Scientist: How does a nanobody grip a surface where small side chains and exposed backbone lie among charged residues? That is the problem at this largely helical site on a VOC domain-containing protein.

The target is: MPVSLHHIVIDAHDLPALARFWAGVLGWRILSQREREVVIGPDETAPVGICFMPVTDRKVVKNRLHLDLTSAAEDREAEIERILALGARRADVGQSGSESWTVLADPEGNEFCVVRPKETLIG

The starting nanobody is: EVQLVESGGGLVQPGGSLTLSCAASGFTFSNANLAWYRQAPGKKRELVAFIDVDGSKRYMDSVKGRFTISRDNAKNSVYLQMNSLRAEDTAVYYCAAYDFDTGELSWGQGTLVTVSS

Modelled complex:
């Protein structure tokens, strides 16, 4: 049997704050909160969650791995405004600005995208 | 009923200063992120300054060092101190609040800032 994707792990300087941000972005709940670990997900039975763990290193270059988020077409601009109000910022990683995706950064500078609406993994 | 009411906008000369205020009601102000946005004619609304529940602040690059956001949880108010104003700062400024209790983003009606000779 293949292994299953269980957590996407995000190393963080401020675990409660970053977990609050991502839970707000995804509409997820904080499922567990310990001194050195916070876990978020839709519920405890969900197949995949996000786990936050402490880090002391500083981010100095663009991440090579990022989340792609999608929403309904009529919601996309409103969702970007909501995510900015949660604490995201627009990020420049070399894109021209005419693309069908928007690049954002979380409060700790991790890049992610809000992409055009997609019904399947391939569009 | 959430209400956000901006005040303090007006006409000012380049290099001048203004303080915008936003009085909030209808939600738990201390459990909200607050922000100032602006919209110039023909432009999309853009985030100017942001302050979270813990008091951490962030600014767009073009206003950093000139604008200061602050919050007073006792008065349910968020402020934007705008110094060294430039013509490009001319816009309608909106107060916004993200309420962590409800997950709702709320907006004020805006206050006009005009920077002109």
């Amino acid at each position: 049997m293949p292994v299953s994707l269980h957590h996407i792990v995000i190393d963080a300087h401020d675990l409660p704050a970053l977990a609050r941000f991502w839970a707000g972005v995804l509409g997820w709940r904080i499922l567990s909160q310990r001194e050195r670990e916070v876990v978020i997900g839709p519920d405890e039975t969900a197949p995949v969650g996000i786990c936050f763990m402490p880090v002391t290193d500083r981010k100095v270059v663009k991440n090579r791995l990022h989340l792609d988020l999608t929403s309904a077409a009529e919601d996309r601009e409103a969702e970007i405004e909501r995510i900015l109000a949660l604490g995201a910022r627009r990020a420049d990683v070399g894109q021209s600005g005419s693309e069908s995706w928007t690049v954002l950064a979380d409060p700790e500078g991790n890049e992610f995208c809000v992409v055009r609406p997609k019904e399947t993994l391939i569009g | 009923e959430v209400q956000l009411v901006e005040s303090g906008g007006g006409l000012v000369q380049p290099g001048g200063s203004l303080t915008l205020s936003c009085a909030a009601s209808g939600f738990t102000f201390s459990n909200a992120n607050l922000a100032w946005y602006r919209q110039a004619p023909g432009k999309k609304r853009e985030l100017v300054a942001f302050i979270d529940v813990d008091g951490s602040k962030r600014y767009m690059d073009s206003v950093k060092g000139r604008f200061t956001i602050s919050r007073d949880n006792a008065k349910n108010s968020v402020y934007l101190q705008m110094n060294s104003l430039r013509a490009e700062d001319t816009a309608v400024y909106y107060c916004a609040a993200y309420d962590f209790d409800t997950g709702e983003l709320s907006w004020g009606q805006g206050t006009l800032v005009t920077v002109s000779s």

Colleague: Its structures and outcomes all come from computation, with nothing measured in a lab. Numbering runs sequentially along each chain, without an antibody scheme.

Scientist: With that start as the baseline, what about N to V at position 33 plus Y to M at position 98?

Colleague: Computed binding goes down, with no reliable pose. In CDR1, N33 hydrogen-bonds to the backbone of target A85 and L86, which valine's side chain cannot do. In CDR3, Y98 rests against target R82, A85 and L86. This design alone cannot separate the mutations.

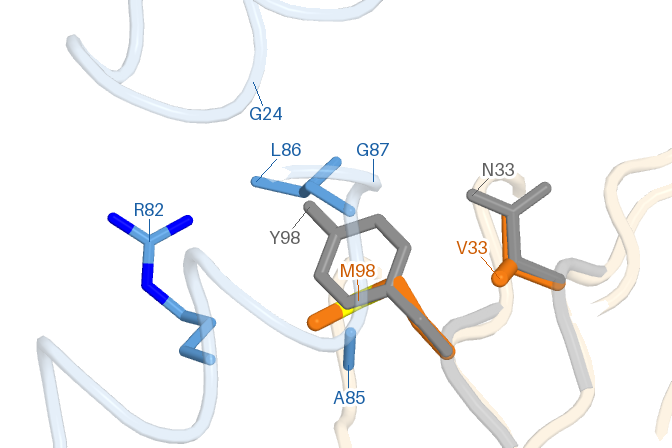
N to V at position 33 and Y to M at position 98, overlaid on the baseline pose near target A85 and L86, with old side chains gray, new ones orange and target residues blue. These views use one predicted model apiece and draw its polar contacts as dashes; the text goes by what most predictions agree on, which may be fewer bonds.

Scientist: And R to L at position 58, in CDR2?

Colleague: It is predicted to bind worse. R58 hydrogen-bonds to the backbone of target G87 and A88 and lies against R89. Leucine lacks side-chain donors, which may explain why no convincing pose emerges.

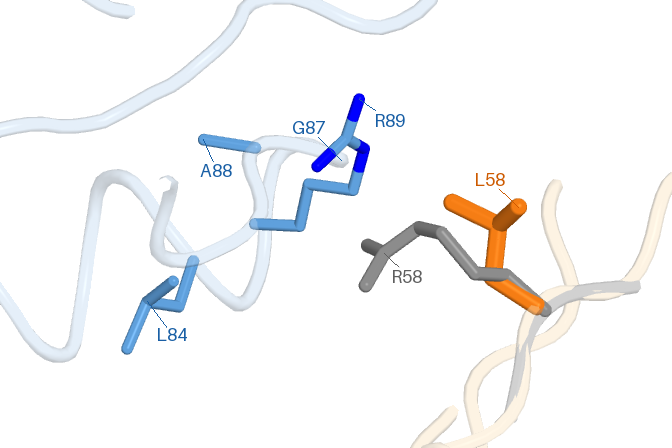
R to L at position 58, overlaid on the baseline pose near target G87, A88 and R89.

Scientist: What does F to E at position 100, in CDR3, do?

Colleague: It lowers computed binding and leaves the pose uncertain. F100 presses against target R20 and L86, where a carboxylate probably substitutes poorly for a nonpolar ring.

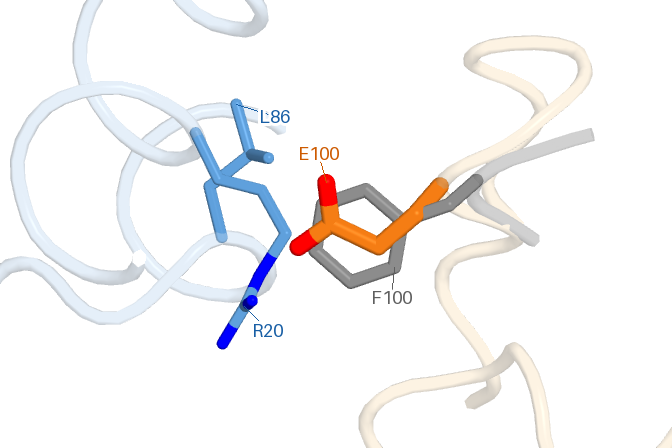
F to E at position 100, overlaid on the baseline pose near target R20 and L86.

Scientist: And F to D at position 100?

Colleague: Computed binding falls here too, without a dependable pose. Possible attraction to target R20 apparently cannot replace the ring's packing.

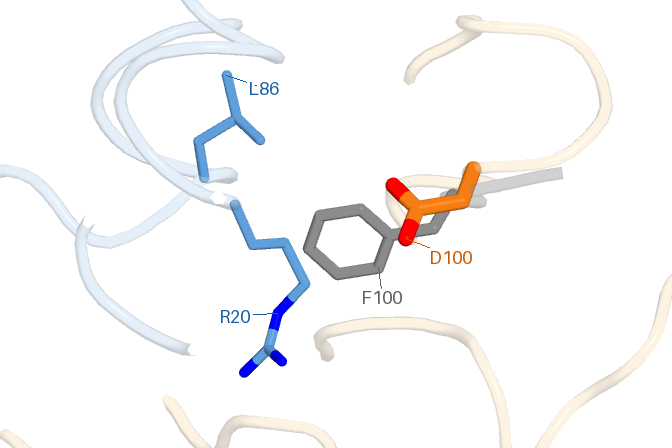
F to D at position 100, overlaid on the baseline pose near target R20 and L86.

Scientist: How about R to K at position 58 with F to L at position 100?

Colleague: The pair is predicted to bind worse, with uncertain placement. Charge and nonpolar character survive, so arginine's backbone bonding, the ring's shape, or both may matter.

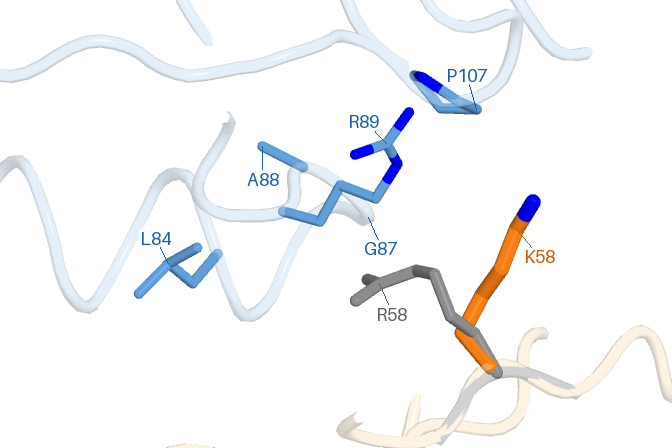
R to K at position 58, overlaid on the baseline pose near target G87, A88 and R89.

Scientist: Y to L at position 98?

Colleague: Computed binding drops, and the pose is unresolved. Short, branched leucine may fail to follow tyrosine along target R82, A85 and L86.

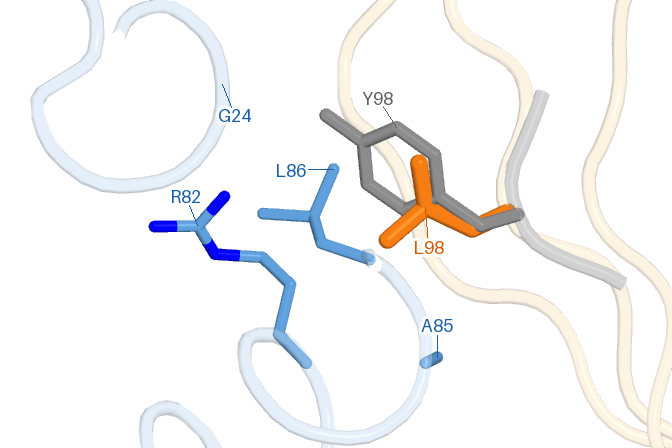
Y to L at position 98, with target R82, A85 and L86.

Scientist: What about D to R at position 54, in CDR2?

Colleague: Predicted binding is worse, with no trustworthy pose. D54 sits near the like-charged target D14 but forms a salt bridge with target R20. Arginine plausibly turns that attraction into repulsion.

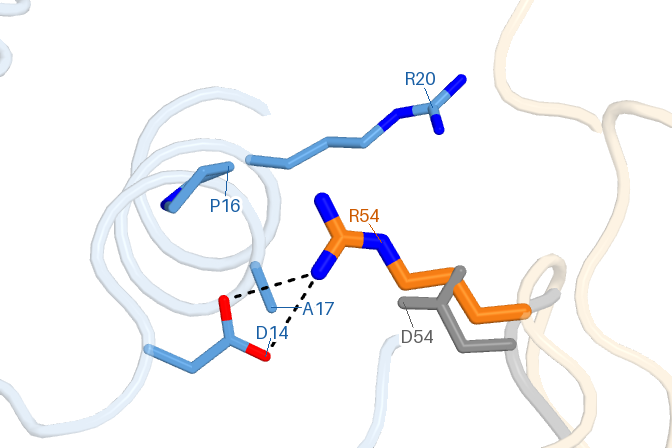
D to R at position 54, with target D14 and R20.

Scientist: And Y to M at position 98 alone?

Colleague: Computed binding is about the same, so the baseline stays. Methionine keeps the contacts with target R82, A85 and L86, perhaps through flexible reach. This implicates the valine at binder position 33 in the earlier pair.

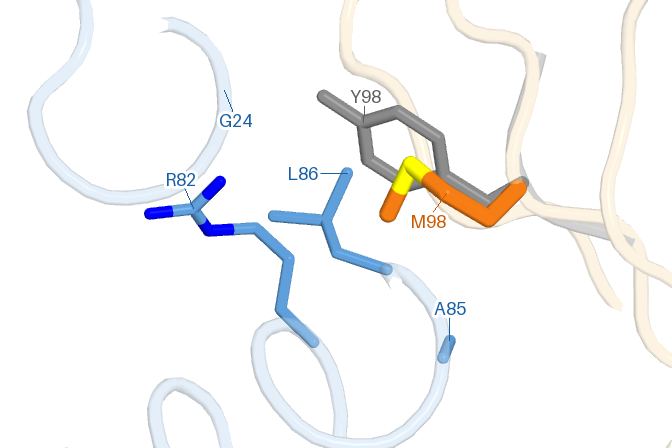
Y to M at position 98, with target R82, A85 and L86.

Scientist: V to D at position 53, in CDR2?

Colleague: Computed binding goes up sharply, making this the baseline. Valine only grazes target R20, whereas aspartate forms a salt bridge with it. Binder D54 also loses its unfavorable proximity to target D14. Both effects may contribute.

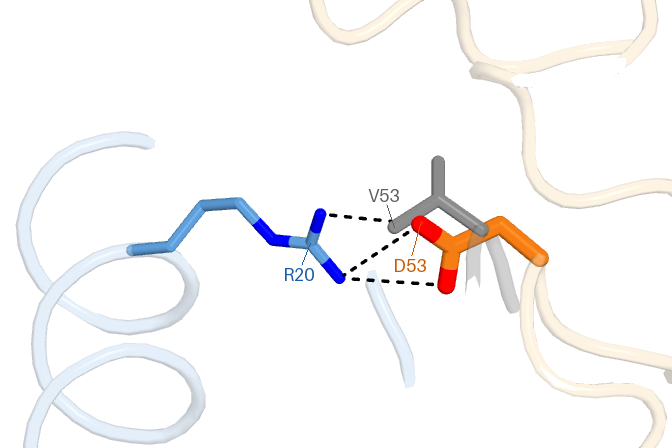
V to D at position 53, with target R20.

Scientist: How does S to D at position 56 fare?

Colleague: It is predicted to bind better and joins D53 in the baseline. Neither residue at this CDR2 position touches the target consistently, so contacts don't explain the gain.

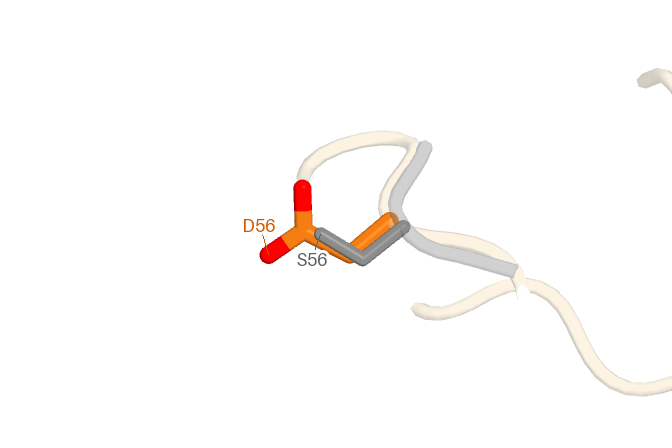
S to D at position 56, with no target residue close enough to draw.

Scientist: And next door, K to I at position 57?

Colleague: Computed binding is essentially level, and K57 stays. Neither side chain makes lasting target contact, although binder R58 gains packing against target R89.

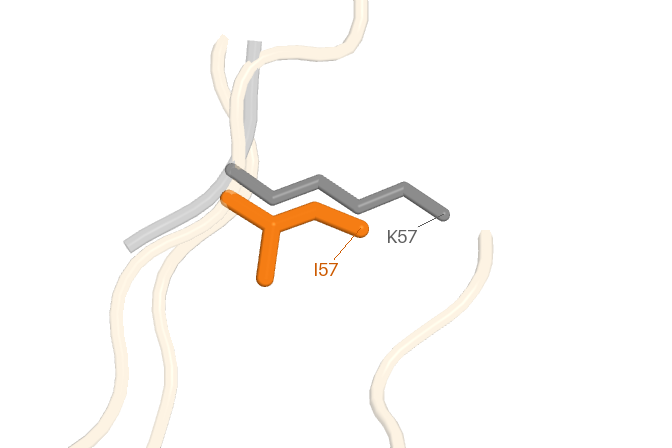
K to I at position 57, with no target residue close enough to draw.

Scientist: What about N to R at position 33 with F to V at position 100?

Colleague: Computed binding falls steeply, leaving no credible pose. Arginine may be too long for asparagine's backbone bonds, and valine too small to span target R20 and L86. Either could be responsible.

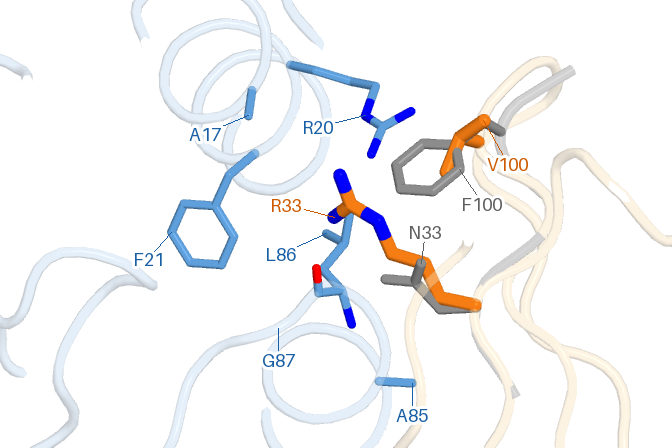
N to R at position 33 and F to V at position 100, overlaid on the baseline pose near target R20, A85 and L86.

Scientist: D to I at position 53 with G to Q at position 103?

Colleague: Computed binding goes up, and both enter the baseline. I53 trades the salt bridge for packing against target R20, which now pairs with binder D54. In CDR3, G103 merely brushes target R82, while glutamine's amide hydrogen-bonds to the backbone of target A23 and W28, and the residue lies against G27. Neither mutation can take sole credit.

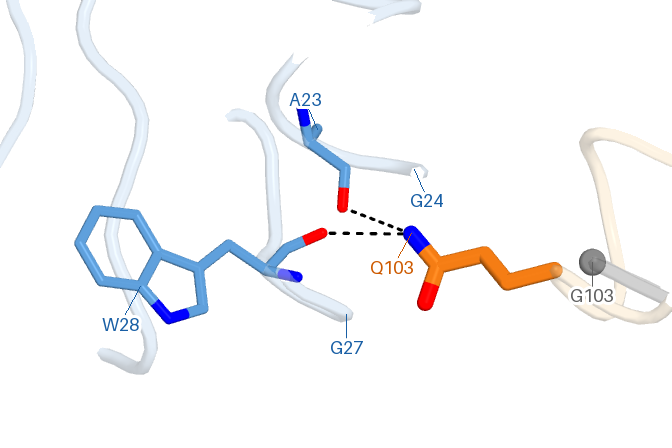
G to Q at position 103, with target A23, G27 and W28.

Scientist: And R to H at position 58 with F to V at position 100?

Colleague: That design is predicted to bind far worse. Like arginine, H58 contacts target G87 and R89, and it hydrogen-bonds to R89 and the A88 backbone. V100, however, loses hold of target R20 and L86. Binder D54, Y98 and Q103 also lose their respective links to target R20, R82 and A23, suggesting that the pair loosens the wider interface.

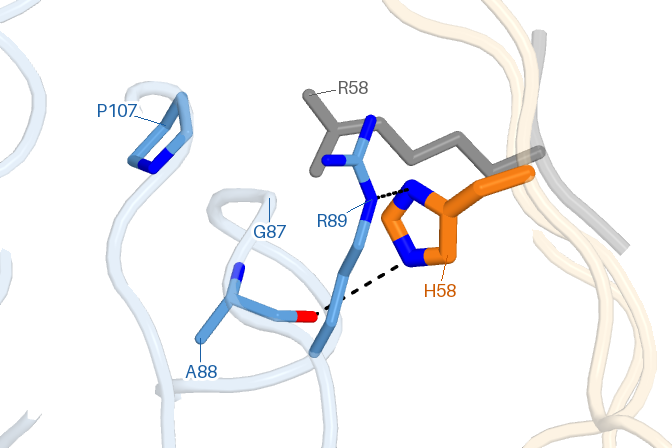
R to H at position 58, with target G87, A88 and R89.

Scientist: T to L at position 102 with Q to G at position 103?

Colleague: Computed binding goes down. Binder position 102 has no stable contact either way, while glycine gives up the bonds to target A23 and W28. Binder D54's bridge to target R20 also disappears. Losing glutamine is a plausible cause, though it isn't isolated.

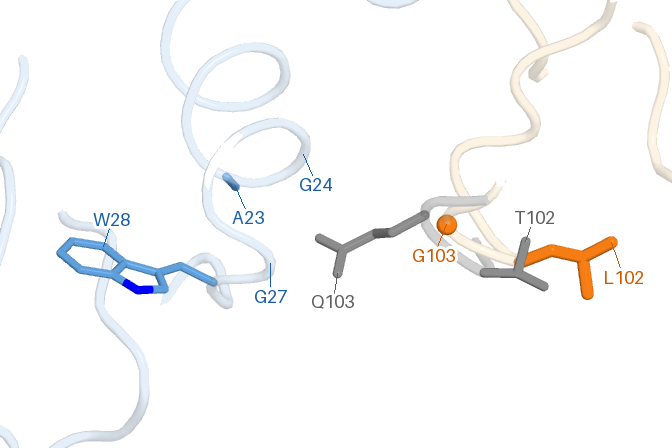
T to L at position 102 and Q to G at position 103, with target A23, G27 and W28.

Scientist: What about F to Y at position 100 with Q to A at position 103?

Colleague: Predicted binding is much worse, with no settled pose. Tyrosine adds a hydroxyl to the ring that meets target R20 and L86, and alanine cannot reproduce glutamine's hydrogen bonds. Their shares are unknown.

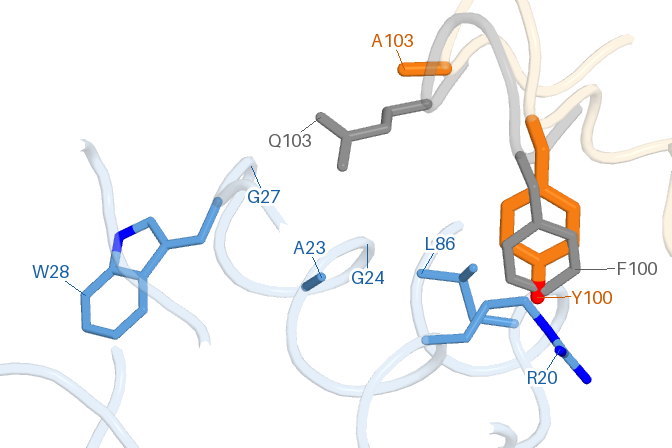
F to Y at position 100 and Q to A at position 103, with target R20, A23, W28 and L86.

Scientist: And Y to D at position 98?

Colleague: Computed binding plunges, and placement is unreliable. Short, charged aspartate probably cannot cover target R82, A85 and L86 as tyrosine or methionine does.

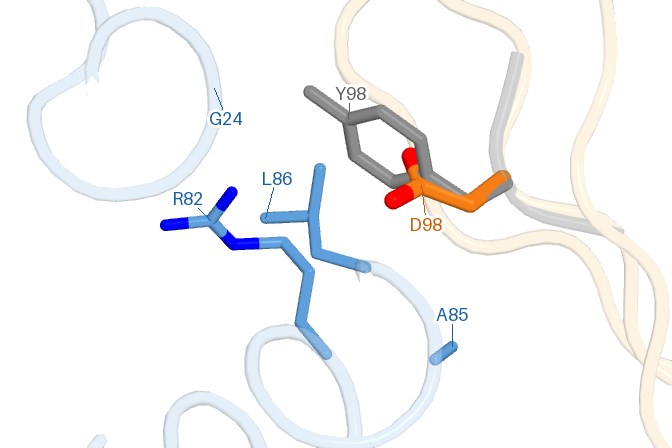
Y to D at position 98, overlaid on the baseline pose near target R82, A85 and L86.

Scientist: Which design ranks highest overall?

Colleague: The one carrying I53, D56 and Q103, predicted to bind far better than the start: EVQLVESGGGLVQPGGSLTLSCAASGFTFSNANLAWYRQAPGKKRELVAFIDIDGDKRYMDSVKGRFTISRDNAKNSVYLQMNSLRAEDTAVYYCAAYDFDTQELSWGQGTLVTVSS

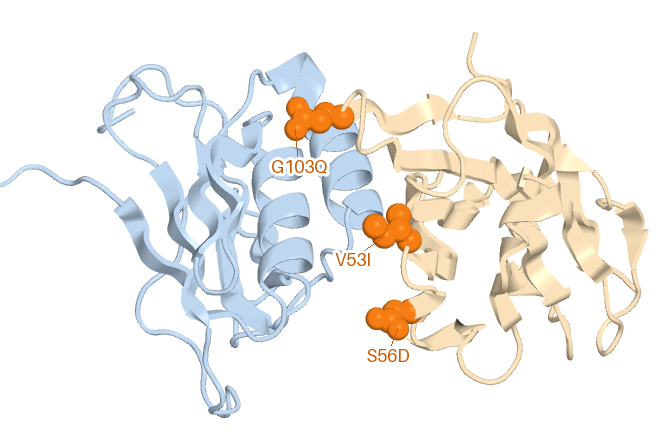
The final complex, with the target pale blue, the binder pale orange and side chains differing from the start as orange spheres.

Scientist: So what does this target want from a binder?

Colleague: The predictions favor nonpolar packing around target A85 and L86, bordered by hydrogen bonds to target backbone. On the binder, that means phenylalanine at 100 and tyrosine or methionine at 98, with polar N33, R58 and Q103 reaching the backbone. They also favor an acidic partner for target R20 at binder position 53 or 54, and aspartate at 56 for unexplained reasons.

Binder F50 and L105 add packing, while framework Y37, R45 and W107 meet target E81 and binder K44 pairs with target E77, though none of these is varied. The predictions argue against acids at binder position 100, aspartate or leucine at 98, arginine at 54, leucine at 58 and, less certainly, replacing N33 or Q103.